User: The binder, a nanobody, covers a mostly helical face of an acylphosphatase from Hyphomicrobiales, where aromatic and small nonpolar side chains lie among acidic ones.

Target: MSDRSVHVVISGVVQGVGYRAWLSQLADAYELGGWVRNRLTGEVEAVLSGPSEVVAEVLRECHKGPRGARVSSVHVQESRHPVTSPFEVLDTN

Starting binder: QVQLQESGGGLVQAGGSLRLSCAASGTYSRIVRMGWYRQAPGKERELVAGILEGGTTKYADSVKGRFTISRDNAKNTVYLQMNSLKPEDTAVYYCAVRPIYDDYSRPRTKYWGQGTQVTVSS

Co-folded model of the target and the binder:
Amino acid sequence: MSDRSVHVVISGVVQGVGYRAWLSQLADAYELGGWVRNRLTGEVEAVLSGPSEVVAEVLRECHKGPRGARVSSVHVQESRHPVTSPFEVLDTN
Amino acid sequence: QVQLQESGGGLVQAGGSLRLSCAASGTYSRIVRMGWYRQAPGKERELVAGILEGGTTKYADSVKGRFTISRDNAKNTVYLQMNSLKPEDTAVYYCAVRPIYDDYSRPRTKYWGQGTQVTVSS
Repeated sequence: MSDRSVHVVISGVVQGVGYRAWLSQLADAYELGGWVRNRLTGEVEAVLSGPSEVVAEVLRECHKGPRGARVSSVHVQESRHPVTSPFEVLDTN
Repeated sequence: QVQLQESGGGLVQAGGSLRLSCAASGTYSRIVRMGWYRQAPGKERELVAGILEGGTTKYADSVKGRFTISRDNAKNTVYLQMNSLKPEDTAVYYCAVRPIYDDYSRPRTKYWGQGTQVTVSS
């Protein structure tokens, strides 16, 4: 199976810089499923689901983020539960 | 918006080669996906090859080892080198792209070229 789903926690200066909007546009353009949200503790949390090579490309982009972000780490865990489109912005939790 | 200009199609004998080009222009920040599709008479349009901005490629099984996709990110141009052509490769070939924008707007449509005919004679 070539599809992959990952749970991602992005740390650094990543809230208040357009990270969620940026990731949502990117996920749409790559036709990935999933979601993104802010954590109350300051991280950006996401799920990315789709073809493994595309998920890998978007994960590389997550290390850079939008203009204004300063990403210190991207923590990735494999997930068993793919999330199909459309890609969603969820409430802060 | 994006405009696509395709070139390089034509008539070629089996075993021959062609190189397709597609240049993207318009209003966008980056083009994150580019690809070539083809449609033979009576058939549905199918992916031939795709390339991501980071260089990752994907090929239809029927063209692996014969076709090579590449892109020039500075010119926003995608190429398809088609070698060892077979009559089965006869189709209209379309380029397609997915852009992103600096305002993070979420366009959900893929942009298509007008198509270029490739005919491979036996």

How do they fit together?

Model: All structures and outcomes here come from a structural model, so they are plausible but untested. Numbering is sequential along each chain, without an antibody scheme. CDR1 meets the target's Ala29, Tyr30, Glu31 and Glu61, CDR2 lies by its Glu53 and Glu57, and CDR3 runs along the helix bearing Trp22, Gln25 and Asp28. Each design is compared with the best so far, the reference.

User: What does G54S+Y101F do?

Model: It is predicted to improve binding and becomes the reference. In CDR2, Ser54 hydrogen-bonds to the target's Glu57, as glycine did through its backbone. In CDR3, Phe101 keeps the backbone hydrogen bond to the target's Gln25, which needs no tyrosine hydroxyl. Packing on the target's Val54 and Pro66 is lost, so the contacts do not readily explain the gain.

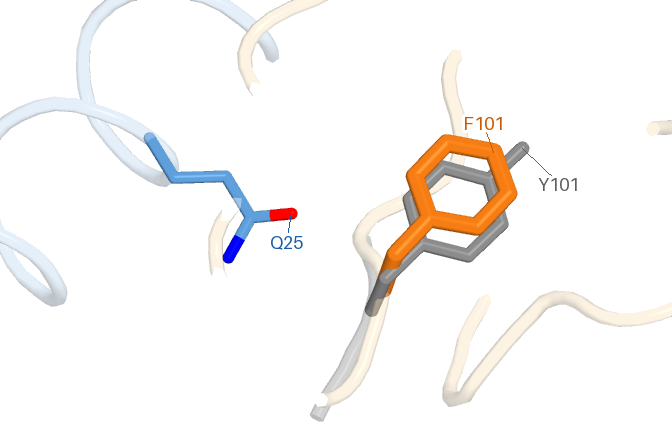
Y101F beside the target's Gln25, with the old side chain gray, the new one orange and target residues blue. Dashes in these pictures mark polar contacts in a single prediction; the text follows the consensus of the predictions, so the two can differ.

User: And T56I+R98N?

Model: Predicted binding is stronger, and both mutations carry forward. Ile56 packs on the target's Glu53, as threonine did. In CDR3, Arg98 formed a salt bridge with the target's Glu31 and bonded to the Asp28 backbone; Asn98 hydrogen-bonds to Glu31 and the Ala29 backbone. A short amide may fit this spot better, though Ile56 could also contribute.

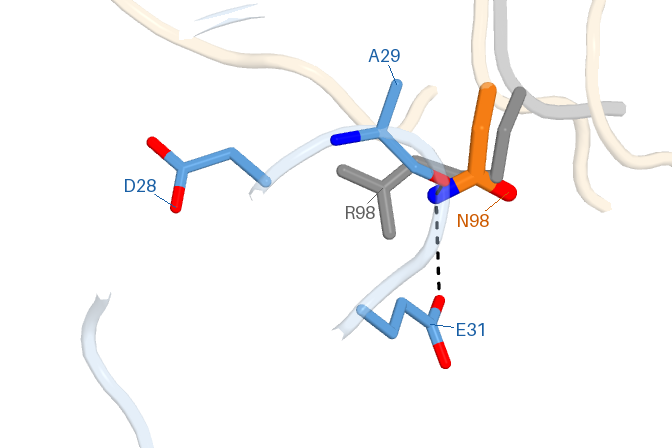
R98N with the target's Asp28, Ala29 and Glu31.

User: What about V32P+N98R?

Model: The pair is predicted to be deleterious. Pro32 in CDR1 packs on the target's Ala29 and Tyr30, like valine. Arg98 reaches the target's Asp28 backbone but gives up the asparagine's hydrogen bonds, a possible cause.

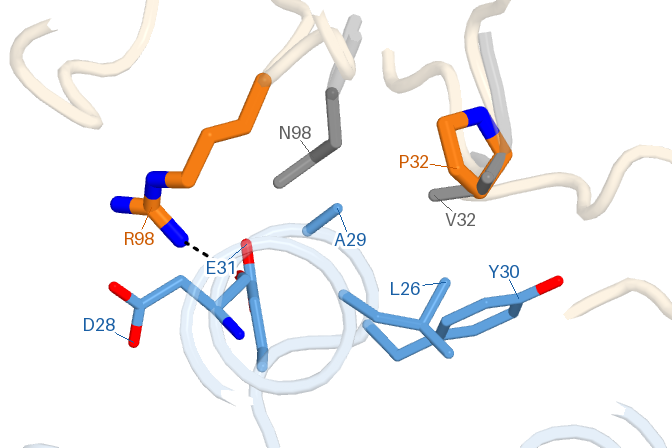
V32P+N98R with the target's Leu26, Asp28, Ala29, Tyr30 and Glu31.

User: How does R30H+Y104M fare?

Model: Predicted binding is much weaker. In CDR1, the shorter, mostly uncharged His30 loses arginine's salt bridge to the target's Glu61. In CDR3, Tyr104 spanned the target's Ala21, Trp22 and Pro66, whereas Met104 touches only Trp22. Either loss could be responsible.

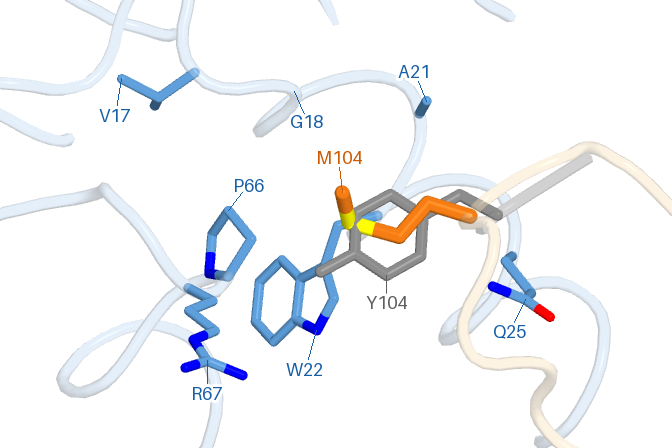
Y104M with target residues including Ala21, Trp22 and Pro66.

User: And I31V+I100V?

Model: This is predicted to be neutral, so the reference stays. Binder position 31 makes no lasting contact with either side chain. In CDR3, the smaller Val100 still packs on the target's Gln25 and Leu26, and losing Ala29 seems tolerable.

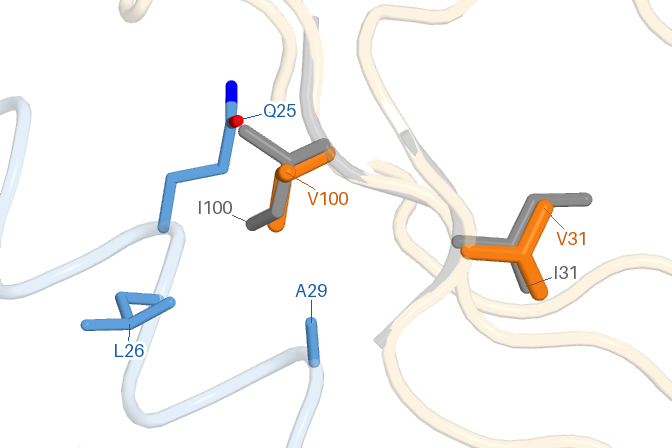
I31V+I100V with the target's Gln25, Leu26 and Ala29.

User: What happens with N98R+I100V?

Model: Predicted binding is reduced. Arg98 forms a salt bridge with the target's Glu31 but loses the Ala29 backbone bond, and Val100 packs only on Gln25. Since I100V was tolerated in the previous design, arginine is the likelier cause, despite its complementary charge.

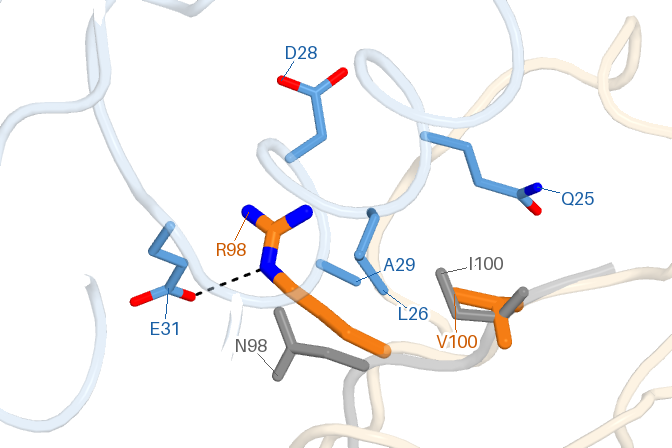
N98R+I100V with the target's Gln25, Leu26, Asp28, Ala29 and Glu31.

User: What about N98V+F101N?

Model: It is predicted to impair binding severely. Val98 still packs on the target's Ala29, but its side chain cannot hydrogen-bond, and the binder's Lys110 also loses its salt bridge to Glu31. Asn101 keeps the backbone bond to the target's Gln25.

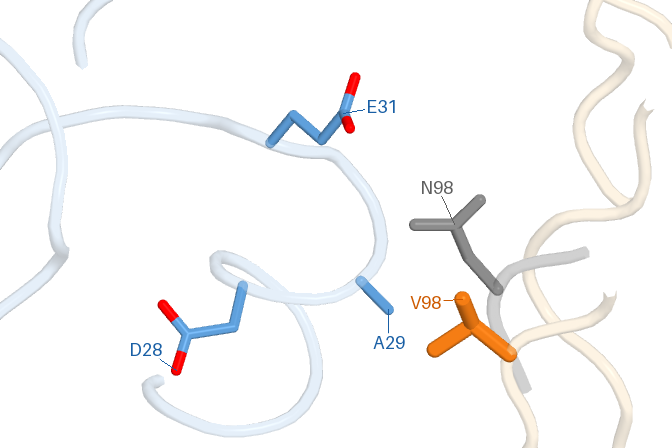
N98V with the target's Asp28, Ala29 and Glu31.

User: And N98V+F101S?

Model: Again, predicted binding is much weaker, with the same contact changes. The shared Val98 is a natural suspect, but both designs also remove the binder's Phe101 ring, so the effects cannot be separated.

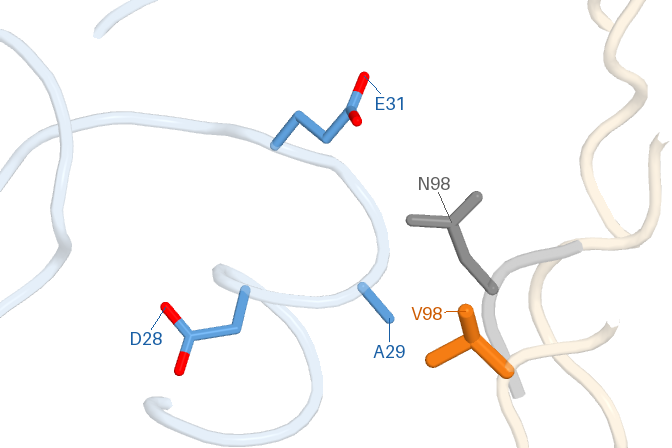
N98V from N98V+F101S, with the target's Asp28, Ala29 and Glu31.

User: What does V32D do alone?

Model: It is predicted to be strongly deleterious, and no reliable bound arrangement emerges. Val32 rested on the target's Ala29 and Tyr30. Aspartate would probably bury a charge against that nonpolar patch, on an already acidic face.

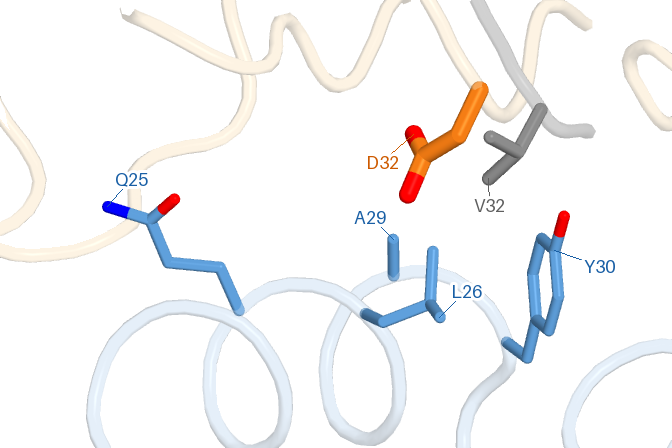
V32D with the target's Gln25, Leu26, Ala29 and Tyr30.

User: How about S54P+P99R?

Model: These mutations are predicted to impair binding. Pro54 packs on the target's Glu57, which serine only grazes in the reference. Pro99 brushed the target's Ala29, while Arg99 finds no stable partner. The binder's Asn98 loses its bond to Glu31, perhaps because replacing the neighboring proline reshapes CDR3.

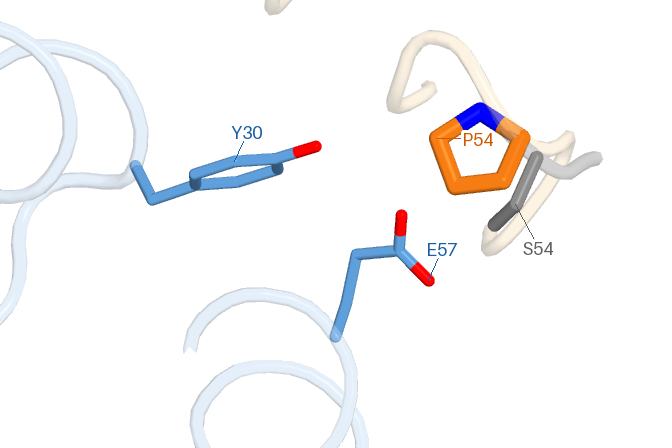
S54P with the target's Tyr30 and Glu57.

User: And R33N+F101N?

Model: Predicted binding is weaker. Arg33 in CDR1 formed a salt bridge with the target's Glu31 and bonded to the Tyr30 backbone. Asn33 instead bonds to the Ala29 backbone, which the binder's Asn98 then loses. Asn101 retains its bond to the target's Gln25. Losing the charge pair may matter, though the missing ring could too.

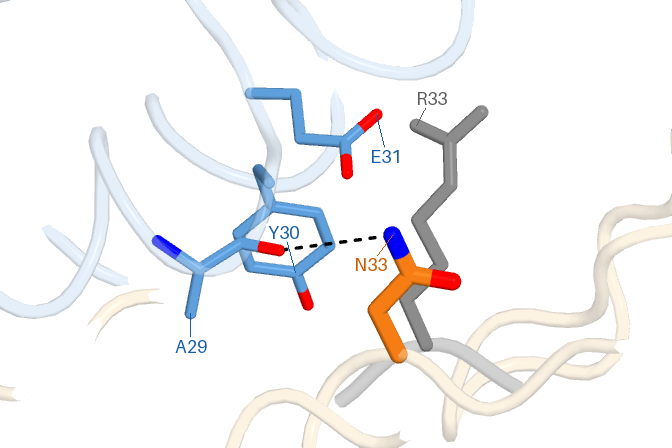
R33N with the target's Ala29, Tyr30 and Glu31.

User: What about R106K?

Model: Predicted binding is essentially unchanged, and the reference stands. Arg106 in CDR3 formed a salt bridge with the target's Asp28, while lysine makes no persistent contact. That bridge apparently adds little.

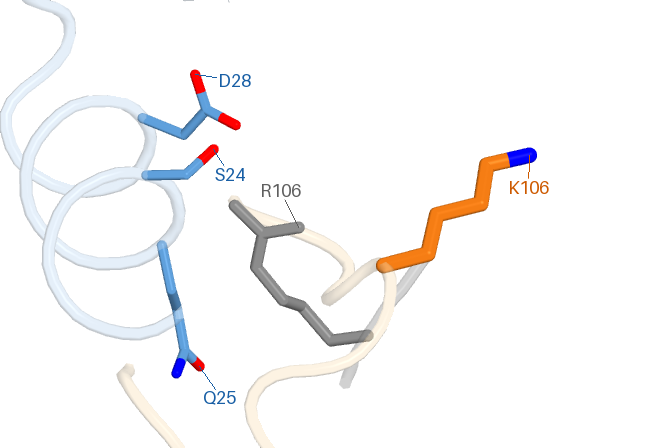
R106K with the target's Ser24, Gln25 and Asp28.

User: And R106V?

Model: Valine is predicted to be beneficial, giving a new reference. The bridge to the target's Asp28 goes, but the binder's Val106 and Asp103 both gain backbone hydrogen bonds with the target's Gln25. A compact, branched side chain may let the loop settle against the helix in a way that arginine and lysine do not.

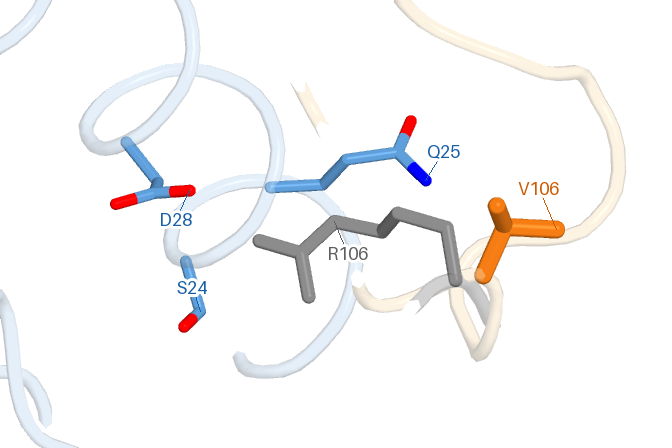
R106V with the target's Ser24, Gln25 and Asp28.

User: What does R33G+T109H do?

Model: Predicted binding is greatly reduced, and the binder cannot be placed with confidence. Glycine removes Arg33's packing on the target's Tyr30 and its salt bridge to Glu31. In CDR3, Thr109 sat against the target's Asp28 and Ala29, where histidine may be too bulky. Either change could explain it.

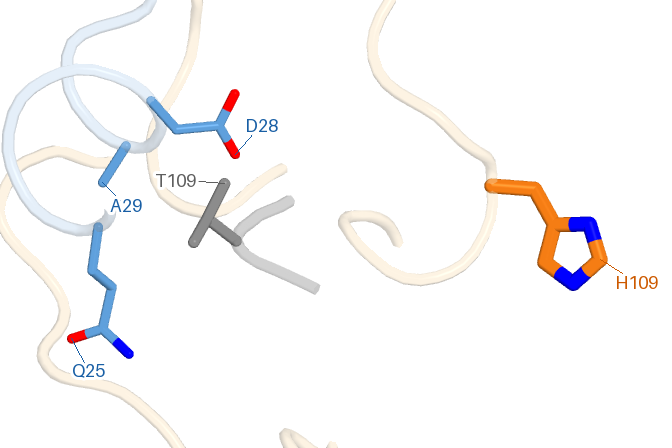
T109H laid onto the reference's pose, with the target's Gln25, Asp28 and Ala29.

User: How does I100W fare?

Model: It is predicted to impair binding sharply. Trp100 keeps isoleucine's packing on the target's Gln25 and Leu26 and adds Trp22, but the binder's Asn98 loses its hydrogen bonds to Ala29 and Glu31. The large ring probably pushes the loop out of position.

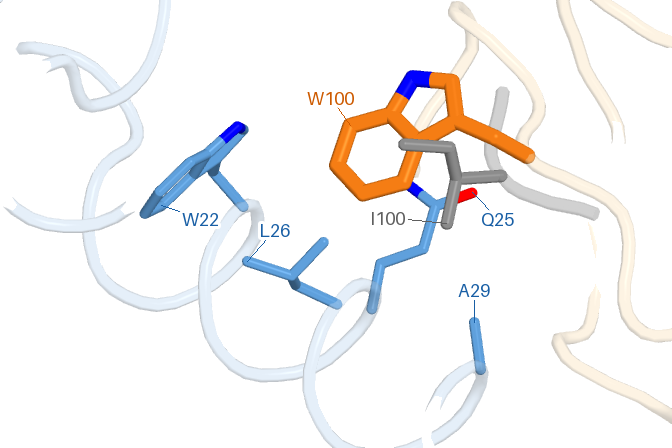
I100W with the target's Trp22, Gln25, Leu26 and Ala29.

User: And N98L+Y104P?

Model: Predicted binding is far weaker, with no dependable model of the complex. Leucine cannot make Asn98's side-chain hydrogen bonds, and proline removes the ring that covered the target's Ala21, Trp22 and Pro66 while constraining the backbone. Their shares are unknown.

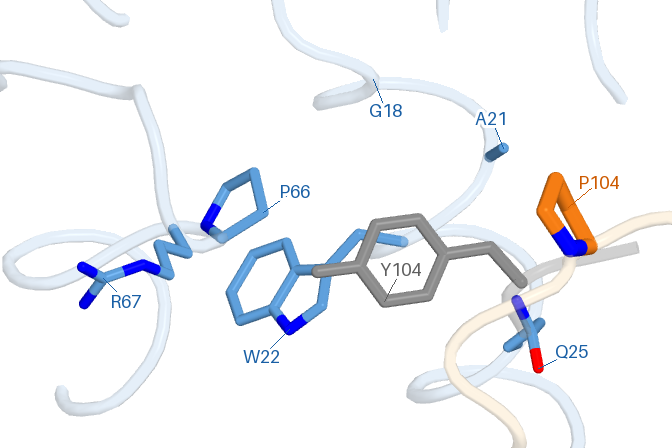
Y104P with target residues including Ala21, Trp22 and Pro66.

User: Which design is best overall?

Model: The one carrying G54S+T56I+R98N+Y101F+R106V. Its predicted binding is much stronger than the starting binder's, and its interface is modelled with confidence.

Final binder: QVQLQESGGGLVQAGGSLRLSCAASGTYSRIVRMGWYRQAPGKERELVAGILESGITKYADSVKGRFTISRDNAKNTVYLQMNSLKPEDTAVYYCAVNPIFDDYSVPRTKYWGQGTQVTVSS

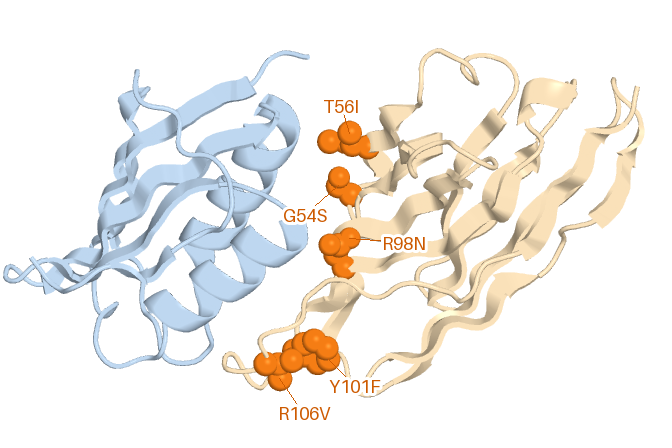
The final complex, with the target pale blue, the binder pale orange and side chains that differ from the start as orange spheres.

User: What does this target want from a binder?

Model: The predictions favor a small nonpolar residue at binder position 32, against the target's Ala29 and Tyr30, and a modest aliphatic one at 100, against Gln25 and Leu26. They favor a compact valine at 106, with CDR3's backbone bonding to Gln25.

Evidence from paired mutations is less direct. It supports asparagine at binder position 98 for the target's Ala29 backbone and Glu31, arginines at 30 and 33 for Glu61 and Glu31, tyrosine at 104 over Trp22, and keeping Phe101.

The predictions argue against a negative charge at binder position 32, great bulk at 100, and probably arginine or nonpolar side chains at 98. A salt bridge to the target's Asp28 appears dispensable.